A surface that mixes an exposed β-strand edge, a few aliphatic side chains and several charged groups poses an awkward chemical problem. A partner must cover the nonpolar patches while replacing the hydrogen bonds that the polar groups make with water. The UPF0235 protein E3J93_05875, from Chloroflexota, presents such a site, here to a minibinder of 91 residues.

Target sequence: MNTGMVIEKIKIWVQVHPNARRNEVQGEKDGIWQLKIAAPPVRGRANQELINFLSDVLQVSKSNLAIEKGLSRRRKLIDIRGLAQEQVKARFNDIIRQQL

Starting binder sequence: SKQEFIIQQELAFLVSEELEGRALDASIKLENGILKIIVFPNPESEVKIEYTEEGLEEFGDFIKSLVKDYLKKNYPNVDIDVQVEVKLKAQ

A model of the two together, with the target as the first chain:
């Protein structure tokens, strides 16, 4: 008998490399996902494009993503609702394979 | 809540844009009606922040006012306790 779903809430560390030609997931280094973001180095623009890209890659609504730390830094802590750590890793790895 | 997640996302964009070049780092979390913002000012900012108790308080008050104005305009029916702390990073 299902007793109801618990909404998964996790956090991931990302390193943003702005001003890229296209959005890419480059891999994970020391527990930090390396992301190329196709947005100018104006921090507000890169943060918005990061959320757009994560929504697309992770297949979650933007309303389930939020930046908690690193608002003015390239290294950011992202809060995620609706996915487990293993699902995030799997989806990032799927995108890496597709980018080849 | 999901609404708080959305509000946090919107405020993260607002604060990030306003802090461009003025902060080395900042964090934001909205949970259970409490919004916590921590800002680490950039000592090399073109807008000089006095690194006195009063100067840091004024900077914190500016950020708090910016956030409260946004919340009053866009979420007037949501009761949020806004807490802003300005901290200095070593180095």
């Amino acid at each position: 008998m299902n007793t109801g779903m618990v909404i998964e809430k996790i956090k991931i560390w990302v390193q943003v490399h702005p001003n890229a030609r296209r959005n890419e997931v480059q891999g994970e280094k020391d527990g930090i996902w390396q992301l190329k973001i196709a947005a100018p180095p104006v921090r507000g623009r890169a943060n918005q494009e990061l959320i757009n890209f994560l929504s697309d890659v992770l297949q979650v609504s933007k309303s389930n993503l939020a930046i908690e730390k690193g608002l003015s830094r390239r290294r950011k802590l992202i809060d995620i609702r609706g996915l487990a750590q293993e699902q995030v890793k799997a989806r990032f790895n799927d995108i890496i394979r597709q980018q080849l | 809540s999901k609404q708080e997640f959305i509000i946090q996302q919107e405020l993260a964009f607002l604060v990030s844009e306003e802090l461009e070049g003025r902060a080395l780092d900042a964090s934001i979390k909205l949970e259970n009606g409490i919004l916590k913002i921590i800002v680490f000012p950039n000592p090399e900012s073109e807008v000089k922040i006095e690194y006195t108790e009063e100067g840091l308080e004024e900077f914190g008050d500016f950020i708090k006012s910016l956030v409260k104005d946004y919340l009053k305009k866009n979420y007037p029916n949501v009761d949020i306790d806004v807490q802003v702390e300005v901290k200095l990073k070593a180095q």

In the starting complex, the binder's first helix lies across the site, with F5 against the target's N64 to A66 and D79 to R81, and F13 against the target's N47, Q48 and I51. The binder's first strand, through A26 and I28, pairs with the backbone of target E68, G70 and L71.

Every statement about binding comes from a computed assessment of a predicted structure, and nothing is measured. Each candidate is made from, and compared with, the best design so far, called the template.

With F5M+Q9T, both in the first helix, the modelled interface improves. Methionine keeps the phenylalanine's contacts with target N64, L65, D79 and R81, giving up A66 and I80. Threonine retains the hydrogen bond to the backbone of target L65 but not that to K62, and binder D25 loses its salt bridge to target R73. Although binder K2 gains contact with target S63, these changes do not readily explain the gain. This candidate becomes the template.

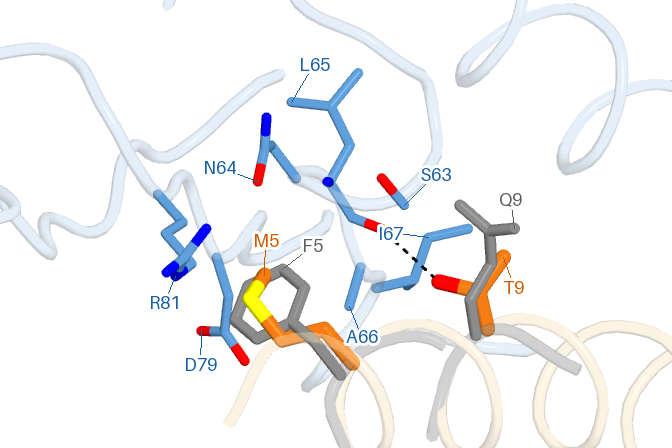
F5M and Q9T beside target S63 to I67, D79 and R81, with old side chains gray, new ones orange and target residues blue. Dashes in these pictures mark polar contacts in a single prediction; the text follows the consensus of the predictions, so the two can differ.

L19T+S27D is far less likely to bind, by the model. In the template, helix residue L19 only grazes target S72, while strand residue S27 rests against target K69. The candidate cannot be placed reliably, so its contacts are unknown. Aspartate might seem a natural partner for lysine, but it is a poor strand former and may unsettle the backbone pairing.

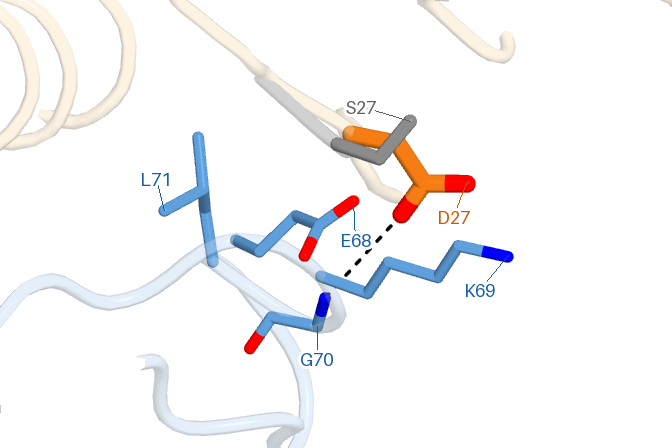
S27D beside target E68, K69, G70 and L71.

For Q8I+E20F, predicted binding is much weaker, and no dependable arrangement of the complex emerges. The template's Q8 lies on target A66 and hydrogen-bonds to D79 and the backbone of I67. Its loop residue E20 covers target V42 and R43 and bonds to the R43 backbone. Neither new side chain can form hydrogen bonds, a plausible cost that cannot be apportioned between them here.

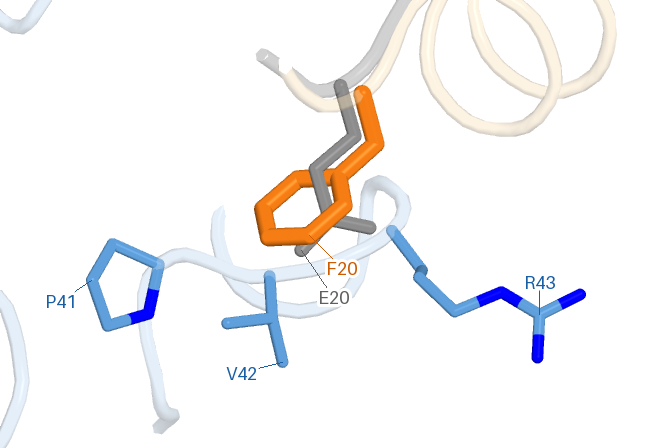
E20F next to target P41, V42 and R43.

T9V+F13V is predicted to diminish binding sharply, leaving the binder's position uncertain. Valine resembles threonine in shape but lacks the hydroxyl that can bond to the backbone of target L65. At position 13 it offers much less surface than the ring that meets target N47, Q48 and I51. Either loss could matter, as could valine's low helix propensity.

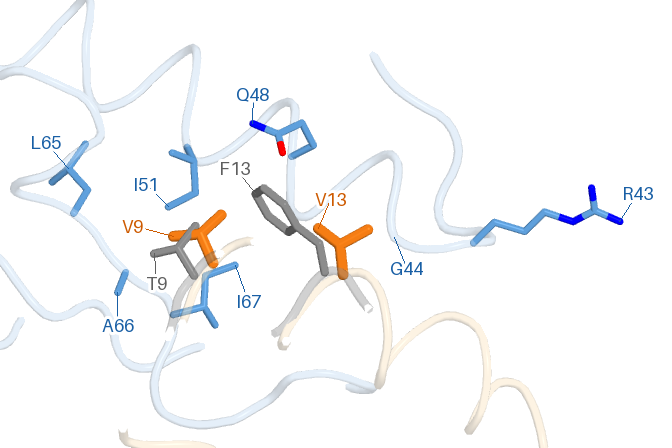
T9V and F13V among target residues including Q48, I51 and L65.

The candidate S16T+K89E is predicted to bind more tightly. In the helix, T16 keeps serine's hydrogen bond to target N47 and adds contact with G44, though the bond to the L71 backbone goes. The loop mutation K89E removes a positive charge near target R73, which regains its salt bridge with binder D25. Closer packing and relief of repulsion are both credible causes, and both mutations are carried forward.

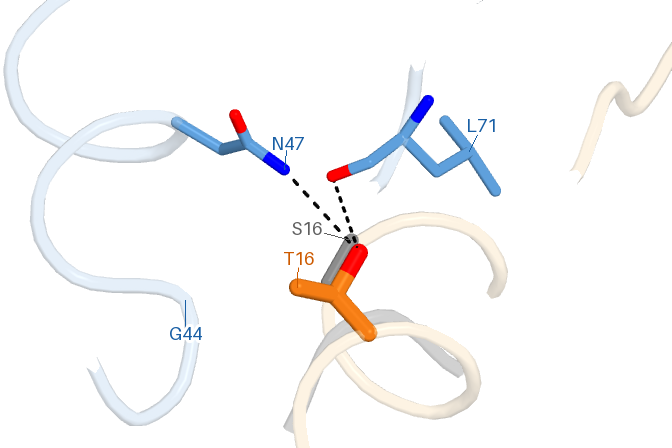
S16T with target G44, N47 and L71.

I6T+N77D is predicted to boost binding. Helix residue I6 leans on target S63, which the smaller threonine scarcely reaches, and loop position 77 has no persistent contact with the target before or after. The contacts leave this gain unexplained. The pair enters the template.

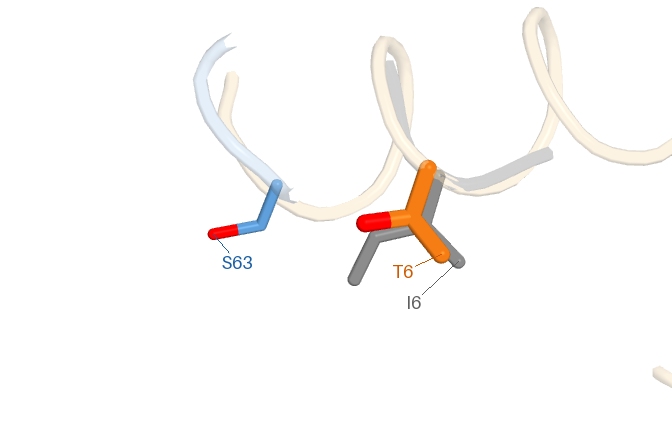
I6T beside target S63.

With E17D+F40S, predicted binding is stronger. Shortening helix residue 17 turns a salt bridge with target R43 into simple contact, while position 40, in the second strand, stays out of the interface. Elsewhere, binder L24, D25 and N42 make new interactions with target S72, although F13 leaves target I51 and D25 loses its salt bridge. The binder may be settling more favorably around S72. Both mutations are kept.

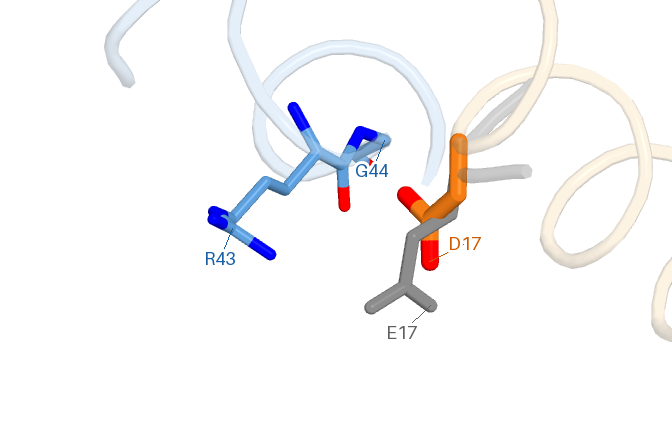
E17D near target R43 and G44.

Under Q8K+E44D, the modelled interface deteriorates markedly. Lysine stays on target A66 and forms a salt bridge with D79, but loses glutamine's hydrogen bond to the I67 backbone. In a binder loop, D44 preserves the polar links to target R73 and R74 without glutamate's packing against them. Binder K29 also loses its salt bridge to target E68. The new charge pair apparently cannot repay these losses.

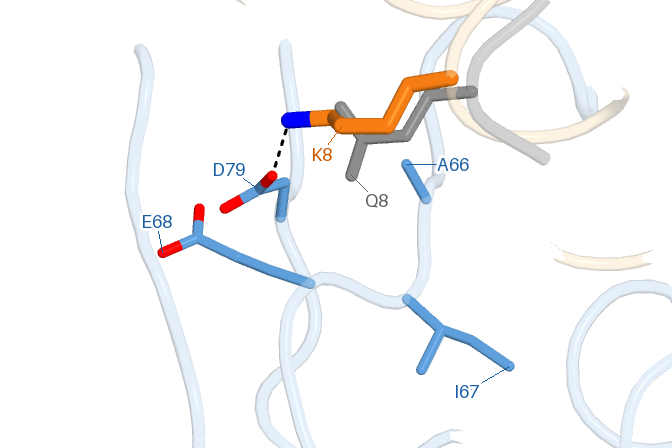
Q8K with target A66, I67, E68 and D79.

L19Y+E20D is predicted to bind far more weakly. Tyrosine makes fuller contact with target S72 than leucine does, but D20 nearly lets go of target V42 and R43 and no longer bonds to the R43 backbone. Aspartate preserves the charge, so lost reach is a reasonable suspicion, though the bulky tyrosine may share the responsibility.

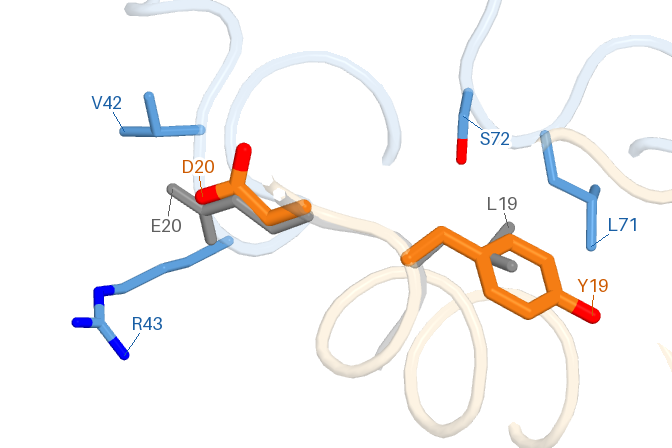
L19Y and E20D beside target V42, R43, L71 and S72.

M5R+D25L makes binding much less likely, by the model, which finds no trustworthy placement for the candidate. The template's M5 fills a patch bordered by target D79 and R81, where arginine would bring a charge that is costly to desolvate. Strand residue D25 lies against target G70, S72 and R73 and bonds to the backbone of L71 and S72, a polar setting that probably suits leucine poorly.

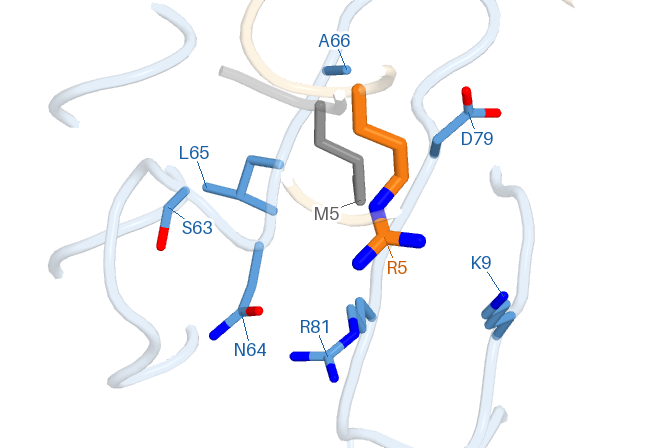
M5R, laid onto the template's pose, among target residues including N64, A66, D79 and R81.

Predicted binding is far weaker for Q8K+A26L. K8 again pairs with target D79 and forfeits the bond to the I67 backbone. A26 pairs with the backbone of target G70 and L71, whereas L26 merely skims that segment, suggesting that the larger side chain holds the chains apart. Binder V15 also loses target L71, and T16 loses its bond to target N47.

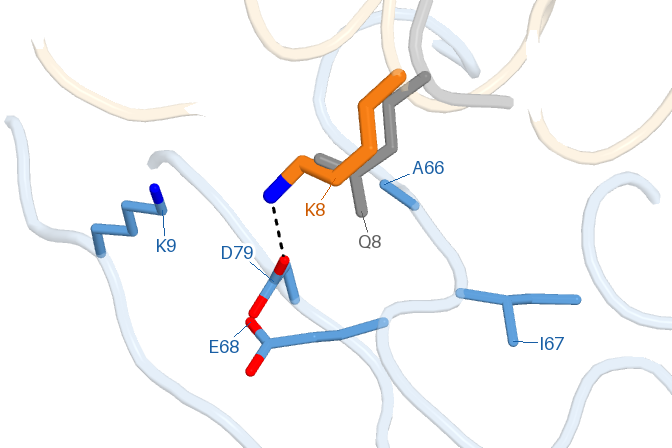
Q8K amid target K9, A66, I67, E68 and D79.

With L19E+D25E, the modelled interface deteriorates severely. E19 reaches target P41 and V42, and binder E18 picks up target P41 and N47. Meanwhile, the longer E25 loses contact with target G70 and the bond to the S72 backbone, binder V15 leaves target L71, and E20 loses its hold on target V42 and the R43 backbone. The new contacts seem to displace more useful ones.

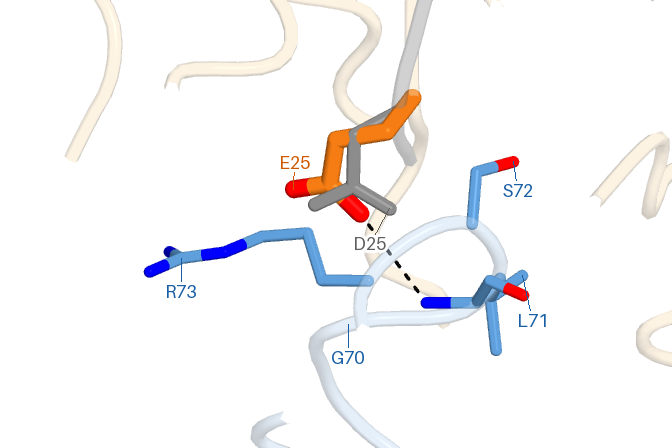
D25E against target G70, L71, S72 and R73.

T9F+A12W is predicted to diminish binding greatly. Both helix positions gain packing: F9 meets target I51, and W12 extends alanine's contact with target L71 to N47 and I67. However, the hydrogen bonds from binder positions 9 and 8 to the backbone of target L65 and I67 disappear. The rings may prop the helix away from the target strand, trading precise polar contacts for bulk.

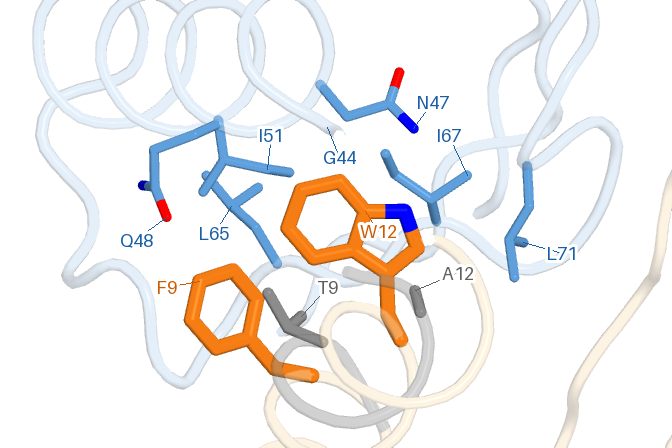
T9F and A12W among target residues including N47, I51, L65, I67 and L71.

K2M+F13Y leaves predicted binding essentially unchanged. Methionine removes the like-charge encounter with target R81 while touching both R81 and N64. Tyrosine lies on target N47 and Q48 just as phenylalanine does, and its hydroxyl finds no evident partner. The template is retained.

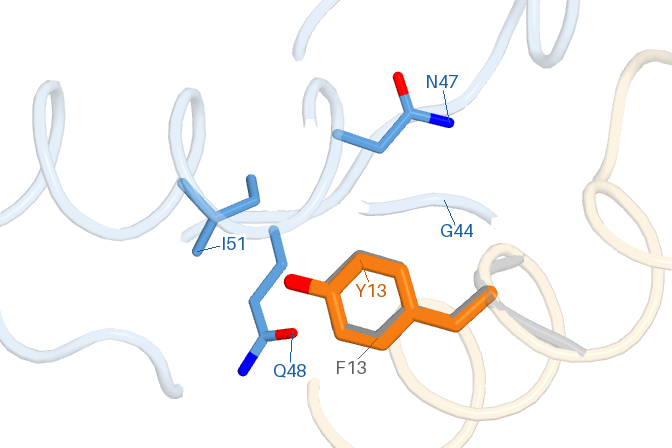
F13Y beside target G44, N47, Q48 and I51.

By the model, E20D+D25L is much less likely to bind, and its position on the target is unresolved. The mutations alter the residues that hold the target backbone at R43 and at L71 and S72. Each has already appeared in a strongly disfavored candidate, which casts suspicion on both without isolating either.

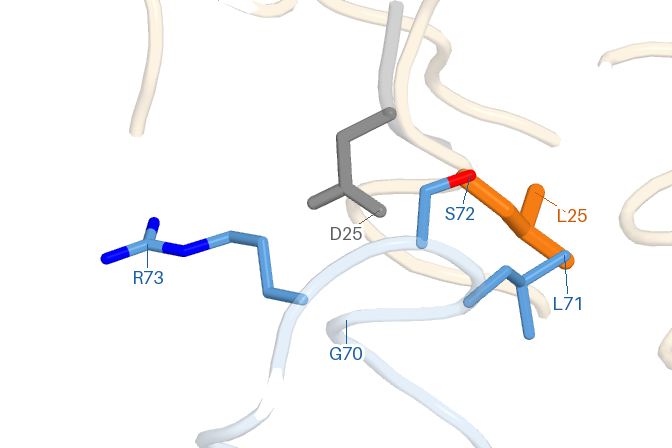
D25L, superimposed on the template's pose, with target G70 to R73.

The candidate K2H+E20L is predicted to bind about as well as the template and is not adopted. Histidine makes only glancing contact around target R81. Leucine gives up the bond to the backbone of target R43 yet still covers V42 and R43, while contacts around target S72 rearrange. This suggests that aliphatic reach matters more than charge or hydrogen bonding at binder position 20.

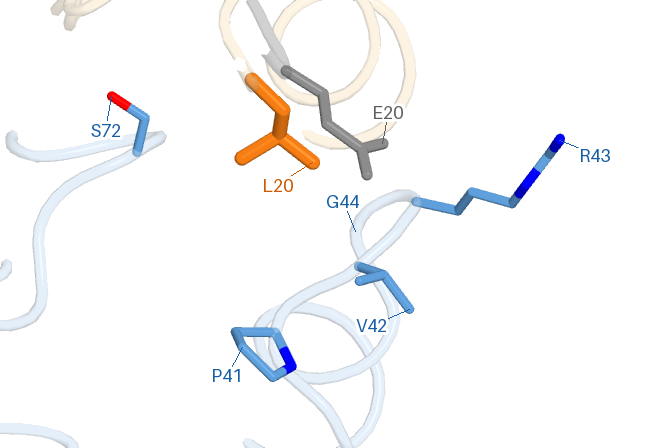
E20L with target P41 to G44 and S72.

With T6Y+D17Q, the modelled interface holds level. Tyrosine restores contact with target S63, and glutamine rests on target R43 as aspartate does. Both helix positions appear to tolerate varied side chains, and the template stays as it is.

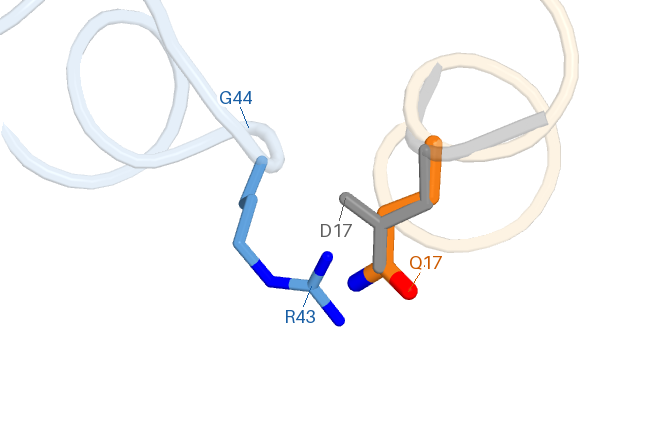
D17Q next to target R43 and G44.

F13I+E18A is more likely to bind, by the model. Isoleucine keeps the contact with target Q48 and relinquishes N47, while position 18 has no lasting target contact in either form. Nearby, binder T16 regains contact with target G44 and bonds to the L71 backbone. A smaller residue 13 may let the helix seat more closely, and alanine may stabilize the helix itself. Both mutations join the template.

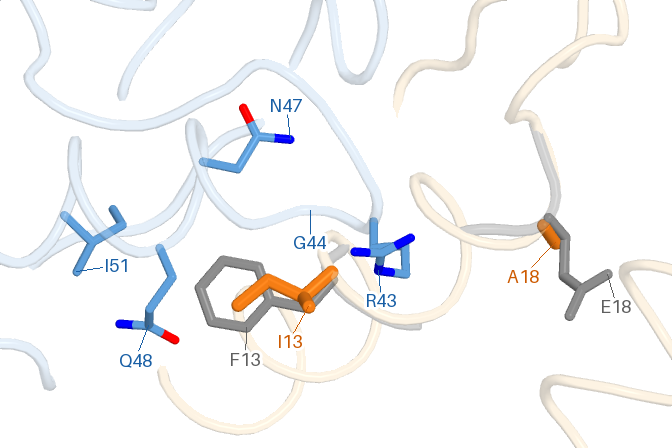
F13I and E18A with target R43, G44, N47, Q48 and I51.

K2E+N42D makes no appreciable difference to predicted binding. E2 replaces repulsion from target R81 with a salt bridge and adds a hydrogen bond to target S63. In the binder loop, however, D42 loses asparagine's bond to the backbone of target S72, and E44 loses packing against target R74. The effects may cancel, or both may be small. Neither mutation is kept.

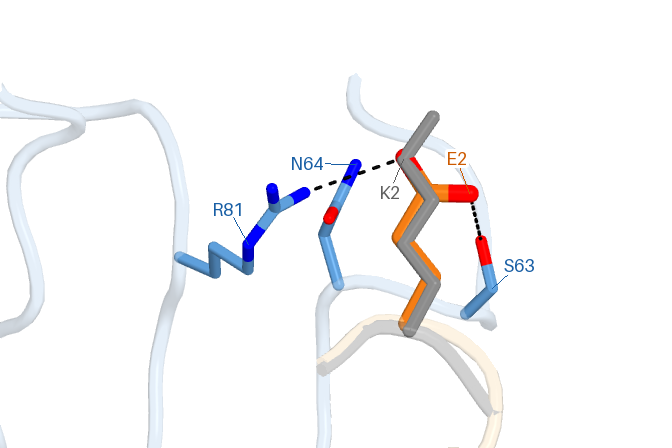
K2E beside target S63, N64 and R81.

The best design is therefore the template carrying F5M+I6T+Q9T+F13I+S16T+E17D+E18A+F40S+N77D+K89E, whose predicted binding is far stronger than that of the starting binder and whose interface is modelled with confidence.

Final binder sequence: SKQEMTIQTELAILVTDALEGRALDASIKLENGILKIIVSPNPESEVKIEYTEEGLEEFGDFIKSLVKDYLKKNYPDVDIDVQVEVKLEAQ

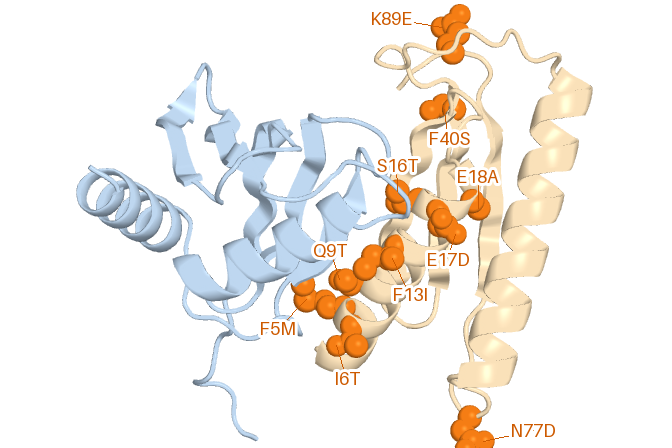
The whole final complex, with the target pale blue, the binder pale orange and side chains that differ from the start as orange spheres.

The predictions favor a binder that satisfies the target's exposed backbone and fits closely around target L71. Because the mutations come in pairs, preferences at single positions remain inferences. On the binder strand, A26 and I28 supply backbone pairing and join A12 and V15 in covering L71, while a short, polar D25 fits the target loop from G70 to R73. Binder K29 pairs with target E68 and D79, and binder N42 and E44 engage target S72 to R74.

Along the binder helix, the favored side chains are a flexible nonpolar one at 5, glutamine at 8 and threonine at 9 for the target backbone, a medium-sized hydrophobic one at 13, and threonine at 16 for target N47. Binder position 20 appears to need enough reach to cover target V42, which glutamate or leucine provides. Positions 2, 6 and 17 are comparatively permissive.

The predictions disfavor candidates that add bulk at binder positions 9, 12 or 26, put a positive charge at 5 or 8, strip the polar group from 8 or 9, place aspartate at 20 or 27, or replace L19 or D25. In these models, an added salt bridge or aromatic contact does not make up for lost hydrogen bonds to the target's backbone.